The target is a LysR family transcriptional regulator from Pseudomonas aeruginosa, possibly a single domain of it. Its site is mostly helical, with a nonpolar patch (I14, L18, V28, F29) amid polar and charged residues such as D8, E24, R73, E77 and N80.

Target sequence: MKTLGFSDDFDLYISVALTGSFSETGRVFEMPASSVMRRINNLEEKLETRLINRSTKKLVLTETGALFLKHARKISENINQARNEIKEHTSSAVGINLANK

The binder is a nanobody with three binding loops, CDR1 to CDR3. Both chains are numbered sequentially, without an antibody numbering scheme.

Starting binder: QVQLVESGGGSVQPGESLRLSCQASGRLFVLYEIAWYRQAPGKQRELVARITIFGSINYGDSAWGRFTISRDNTRNTVYLQMTSLNVEDTAVYYCNGRLFLQRPRRRKHNYWGRGTQVTVSS

All structures and effects on binding here are computed predictions, not measurements.

## Trial 1: positions 27 and 54

The binder's mutations are R to Y at position 27 (CDR1) and F to Y at position 54 (CDR2). Its R27 forms a salt bridge with target E24, while F54 packs against target I14, L18, R73 and E77.

Calculations indicate that the pair disfavors complex formation. The binder shifts, Y27 only grazes E24, and Y54 leaves I14 and L18, lying against target R73, S76 and E77. Losing either the charge pair or the nonpolar packing could be responsible.

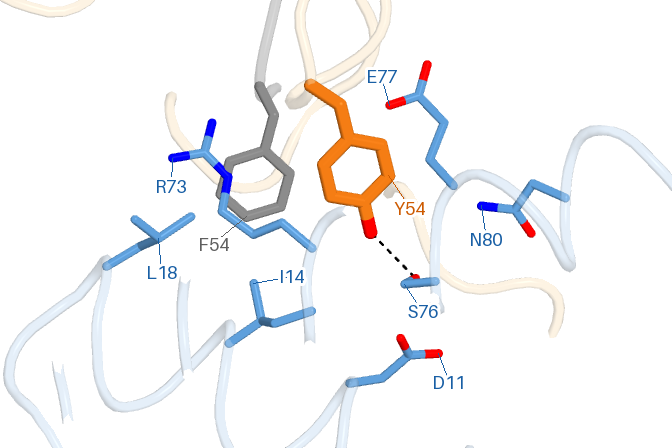
F to Y at position 54 near target I14, L18, R73 and E77, with the old side chain gray, the new one orange and target residues blue. These views use one predicted model apiece and draw its polar contacts as dashes; the description keeps to bonds found in a majority of the models.

## Trial 2: positions 53, 56 and 107

This trial changes I to E at position 53 and S to D at position 56 in CDR2, and R to A at position 107 in CDR3. Binder I53 brushes target I14 and L18, S56 hydrogen-bonds to target E77, and R107 brushes target E30.

The predicted effect on binding is unfavorable. No reliable binding geometry emerges, so any explanation is tentative, but carboxylates seem poorly suited to a nonpolar patch or to the neighborhood of acidic E77.

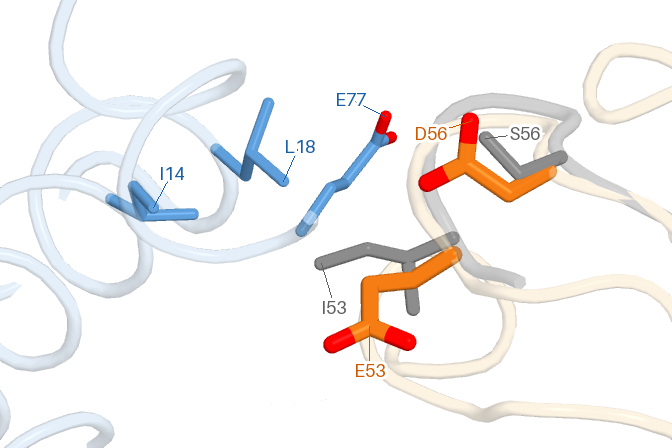
I to E at position 53 and S to D at position 56, overlaid on the earlier pose, with target I14, L18 and E77.

## Trial 3: positions 28, 100 and 101

The mutations are L to N at position 28 (CDR1), and F to Y at position 100 and L to F at position 101 (CDR3). Binder L28 rests against target E24, F100 against target D11 and I14, and L101 against target V28 and F29.

Predicted affinity rises, and this becomes the best design so far. N28 hydrogen-bonds to E24. As the binder repositions, Y100 hydrogen-bonds to target S76 and N80, F101 covers target D11, I14, S15 and F29, and binder Q102 leaves target I79. The rings may be dividing the work, one polar and one nonpolar, though no mutation can be credited alone.

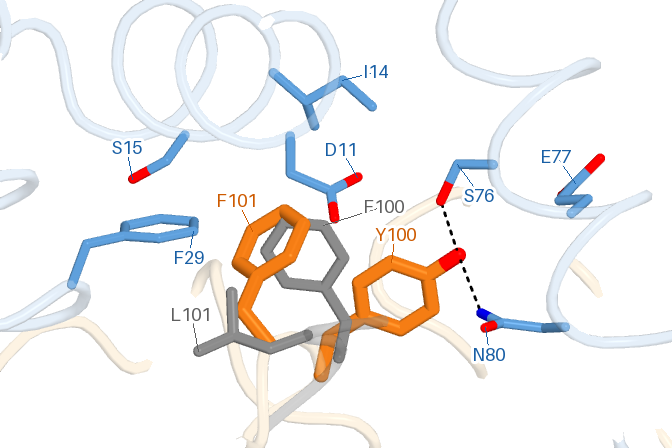
L to F at position 101 and F to Y at position 100, with target D11, I14, S15, F29, S76 and N80.

## Trial 4: positions 102 and 104

In CDR3, the mutations are Q to R at position 102 and P to M at position 104. Neither old residue holds a persistent target contact in the best design so far.

The pair is predicted to stabilize the complex and is carried forward. R102 lies along target N80 and hydrogen-bonds to target N84, while M104 packs against target F29 and E30. Longer side chains plausibly reach surface the loop had left unused.

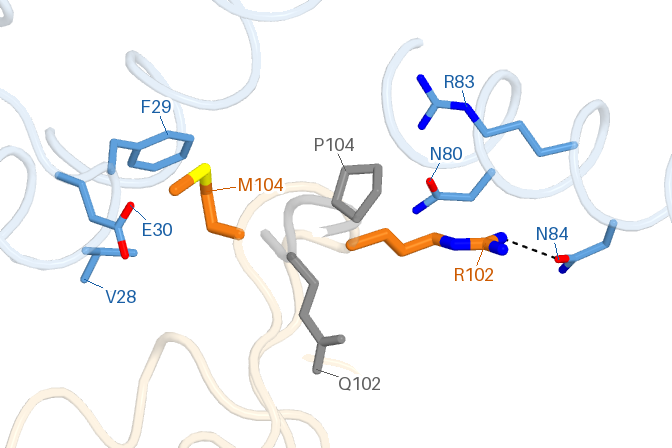
Q to R at position 102 and P to M at position 104, with target F29, E30, N80 and N84.

## Trial 5: position 100

The mutation is Y to E at position 100, where the binder's tyrosine hydrogen-bonds to target S76.

It greatly reduces predicted binding. E100 only skims target N80, and the binder moves, losing contacts from its I53, S56 and R102. Glutamate probably cannot replace the ring's bulk and reach, and its charge may be unwelcome near target E77.

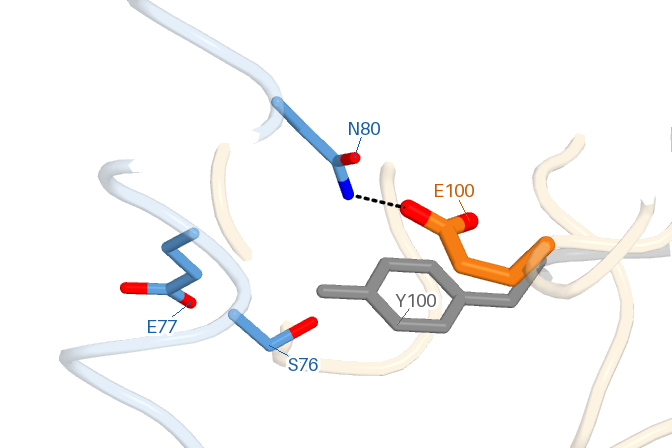
Y to E at position 100, with target S76, E77 and N80.

## Trial 6: position 54

Consider F to D at position 54. The binder's phenylalanine packs against target I14 and R73.

The change hurts modelled binding. D54 keeps R73 but loses I14, and binder S56 loses its hydrogen bonds to target R73 and E77. Binder Y100 gains bonds to E77, but binder E33 now sits near that like charge. An acid beside R73 apparently cannot make up for the nonpolar ring.

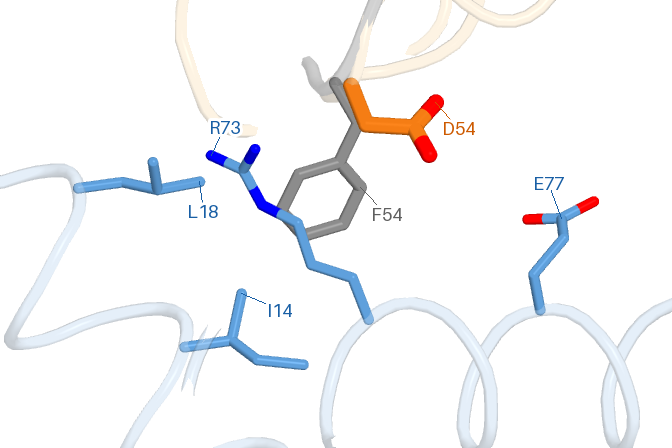
F to D at position 54, with target I14, L18, R73 and E77.

## Trial 7: positions 99 and 100

This trial makes L to G at position 99 and Y to H at position 100, both in CDR3. Binder L99 touches target V28, and Y100 bonds to target S76.

Calculations indicate that complex formation is disfavored. H100 hydrogen-bonds to target S76 and N80, but G99 makes no lasting contact, binder R102 loses target N84, and binder M104 loses target F29 and E30. Glycine may both remove packing and loosen the loop, although histidine could share the blame.

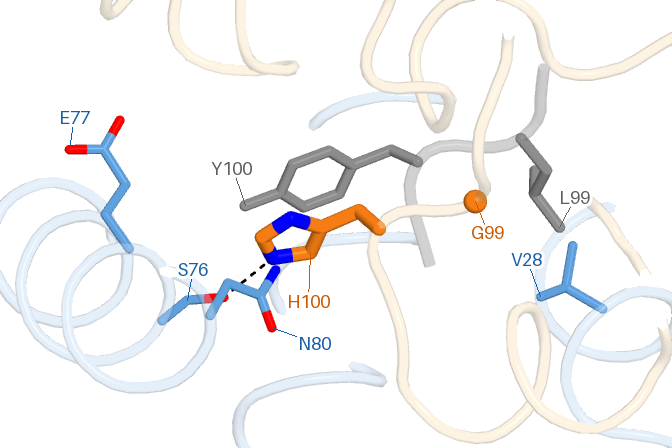
Y to H at position 100 and L to G at position 99, with target V28, S76 and N80.

## Trial 8: positions 31, 99 and 100

The mutations are L to F at position 31 (CDR1), L to S at position 99 and Y to R at position 100. Binder L31 nestles against target S15, L18 and T19, L99 meets target V28, and Y100 bonds to target S76.

The predicted effect is strongly unfavorable, and the binder cannot be placed with confidence. Crowding at 31, lost packing at 99 and a new charge at 100 are all possible causes, but there are no contacts to decide among them.

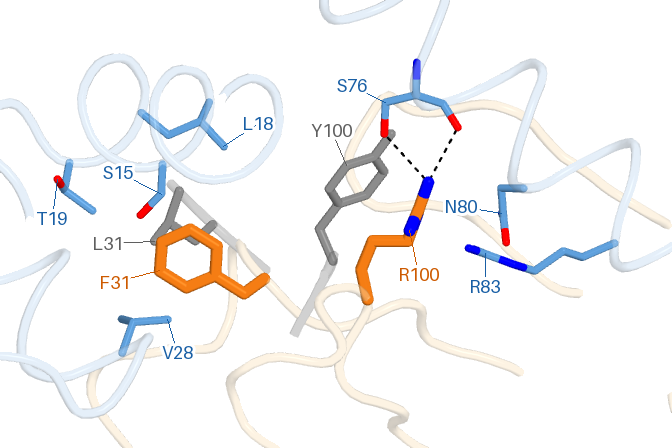
L to F at position 31 and Y to R at position 100, with target S15, L18, T19, S76 and N80.

## Trial 9: positions 31 and 56

Here the mutations are L to P at position 31 and S to N at position 56. Binder L31 packs against target S15, L18 and T19, and S56 hydrogen-bonds to target R73 and E77.

Predicted affinity falls sharply. P31 touches only target V28, N56 hardly reaches R73, and binder N28 loses its bond to target E24. Proline may fill leucine's space poorly and distort CDR1, while asparagine may not fit serine's bonding geometry.

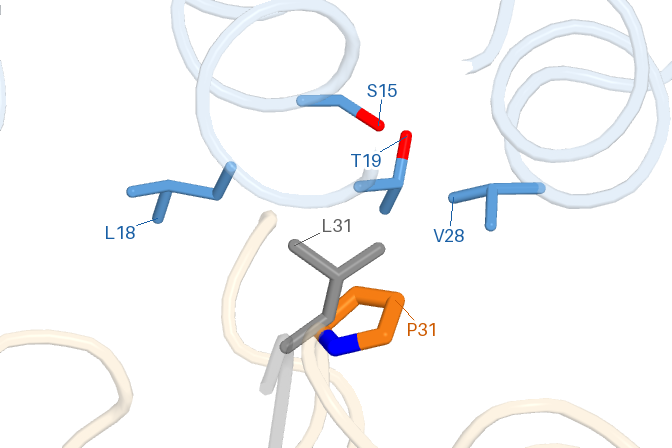
L to P at position 31, with target S15, L18, T19 and V28.

## Trial 10: position 54

F to Y at position 54 is now made alone, replacing the binder ring that contacts target I14 and R73.

It is predicted to destabilize the complex greatly. Y54 lies against target R73 and E77 and misses I14, while binder S56 loses its bond to R73. The added hydroxyl seems to draw the ring away from nonpolar surface. Both tyrosine and aspartate give up I14, but the contacts do not explain why tyrosine costs more.

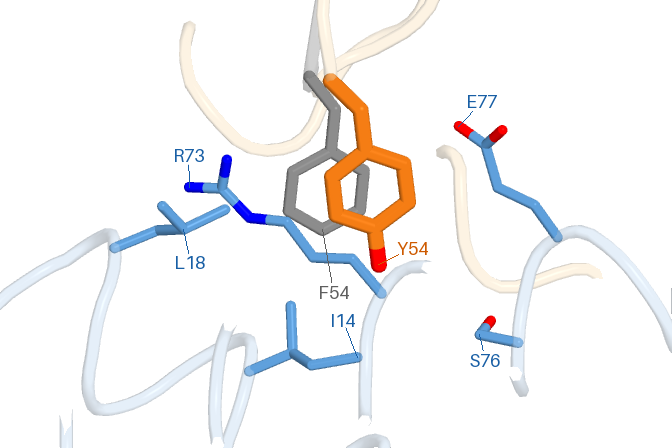
F to Y at position 54, with target I14, L18, R73 and E77.

## Trial 11: position 28

The mutation N to L at position 28 restores the binder's starting residue. The asparagine hydrogen-bonds to target E24.

This does essentially nothing to predicted binding, and N28 stays. L28 packs against E24 instead, and binder S56 loses its bond to target R73. The E24 hydrogen bond thus appears dispensable, suggesting that the gain in trial 3 comes mainly from CDR3.

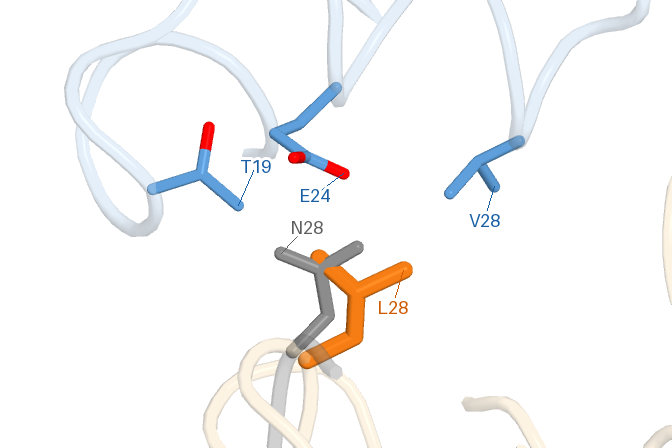
N to L at position 28, with target T19, E24 and V28.

## Trial 12: positions 101 and 106

Consider F to L at position 101 with R to K at position 106, both in CDR3. Binder F101 covers target D11, I14, S15 and F29, and R106 forms a salt bridge with target E30.

Together they badly hurt modelled binding. L101 touches the same residues, but K106 has no stable partner, and the binder shifts, breaking the bonds from its Y100 to target S76 and its R102 to target N84. Leucine may fill the space less fully, or lysine may hold E30 less well than arginine's broad charged group.

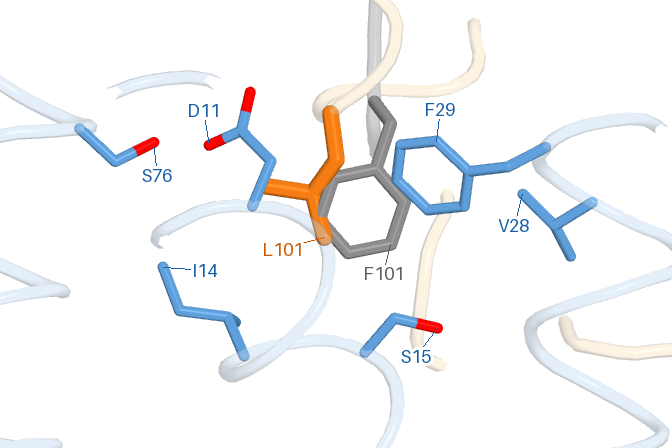
F to L at position 101, with target D11, I14, S15 and F29.

## Trial 13: positions 54, 99 and 102

The mutations are F to Q at position 54, L to F at position 99 and R to H at position 102. Binder F54 contacts target I14 and R73, L99 contacts target V28, and R102 contacts target N80 and N84.

Calculations indicate that the combination strongly disfavors complex formation. In a shifted pose, Q54 hydrogen-bonds to R73 but loses I14, F99 adds target F29, and H102 loses regular contact with the target. The new interactions apparently cannot repay the losses, which include the bond from binder Y100 to target S76.

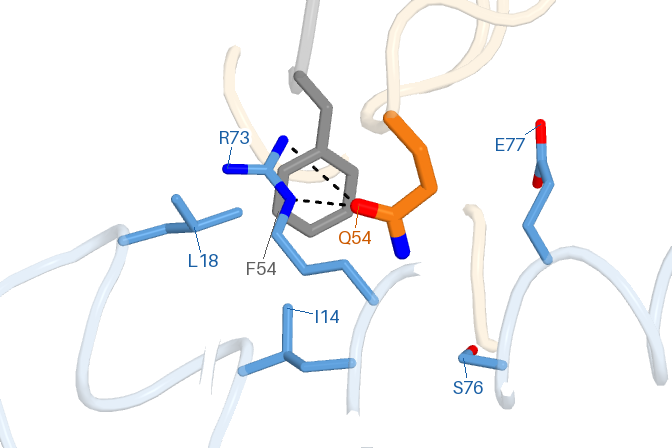
F to Q at position 54, with target I14, R73 and E77.

## Trial 14: positions 28 and 31

This trial changes N to K at position 28 and L to Q at position 31. Binder N28 bonds to target E24, and L31 packs against target S15, L18 and T19.

The predicted effect is highly unfavorable. K28 finds no steady partner, Q31 touches only target V28, and the displaced binder loses the salt bridge from its R27 to E24. Since position 28 tolerates leucine, the polar residue at 31 is the likelier cause, though lysine is not tested alone.

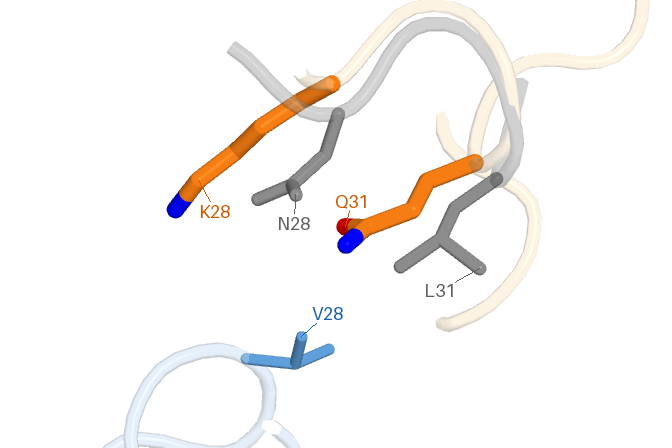
L to Q at position 31 and N to K at position 28, with target V28 and the old binder overlaid on the new pose.

## Trial 15: position 52

The mutation is T to N at position 52 in CDR2. The binder's threonine makes only glancing contact with target E77.

Predicted affinity rises, and the mutation is kept. N52 hydrogen-bonds to E77, probably because its amide reaches farther than threonine's hydroxyl and offers the carboxylate a donor.

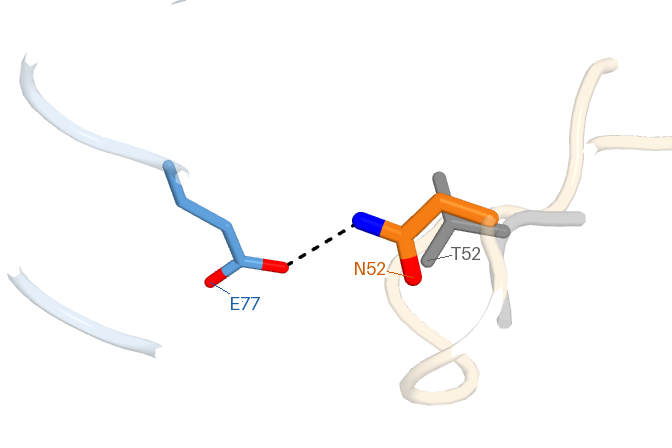
T to N at position 52, with target E77.

## Trial 16: positions 31, 100 and 103

The mutations are L to I at position 31, Y to S at position 100 and R to M at position 103 (CDR3). Binder L31 contacts target S15, L18, T19 and V28, Y100 bonds to target S76 and N80, and R103 forms a salt bridge with target D8.

The set is predicted to destabilize the complex severely. I31 loses S15, and S100 makes no consistent contact, presumably being too short. The binder moves, with M103 packing against target D8, D11, L12 and F29 and binder R102 taking over the salt bridge. This rearrangement seems a poor exchange, but the individual costs cannot be separated.

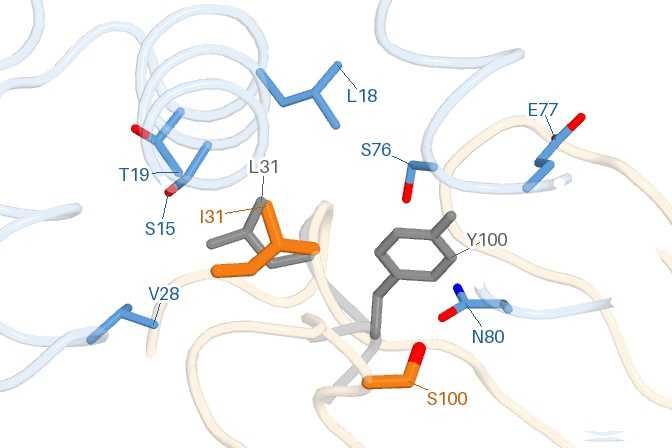
L to I at position 31 and Y to S at position 100, with target S15, L18, T19, S76 and N80.

## What the predictions favor

The best design overall comes from trial 15 and carries N28, N52, Y100, F101, R102 and M104. Its interface is modelled with confidence, and it is predicted to bind far better than the starting design.

Final binder: QVQLVESGGGSVQPGESLRLSCQASGRNFVLYEIAWYRQAPGKQRELVARINIFGSINYGDSAWGRFTISRDNTRNTVYLQMTSLNVEDTAVYYCNGRLYFRRMRRRKHNYWGRGTQVTVSS

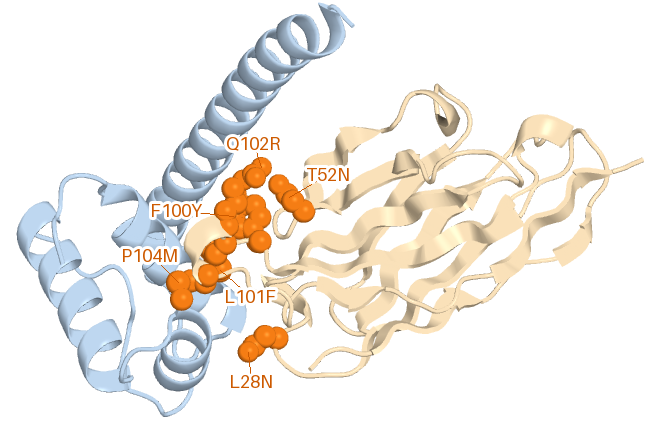
The final complex, with the target pale blue, the binder pale orange and side chains that differ from the start as orange spheres.

The predictions favor close nonpolar packing at the center of the site: binder L31 on target S15, L18, T19 and V28, F54 on target I14, L99 on target V28, and F101 on target I14 and F29. Around this core they favor hydrogen-bonding side chains of suitable reach: binder N52 for target E77, S56 for target R73 and E77, Y100 for target S76 and N80, and R102 for target N80 and N84. At the edges, binder M104 covers target F29, and arginines at 27, 103 and 106 pair with target E24, D8 and E30. Binder position 28 accepts either asparagine or leucine.

Single mutations give the firmest guidance: prefer asparagine to threonine at 52, and avoid tyrosine or aspartate at 54 and glutamate at 100. Combined mutations argue more tentatively against replacing L31, shrinking L99 or F101, adding acids at 53 and 56, or giving up the arginines that contact the target.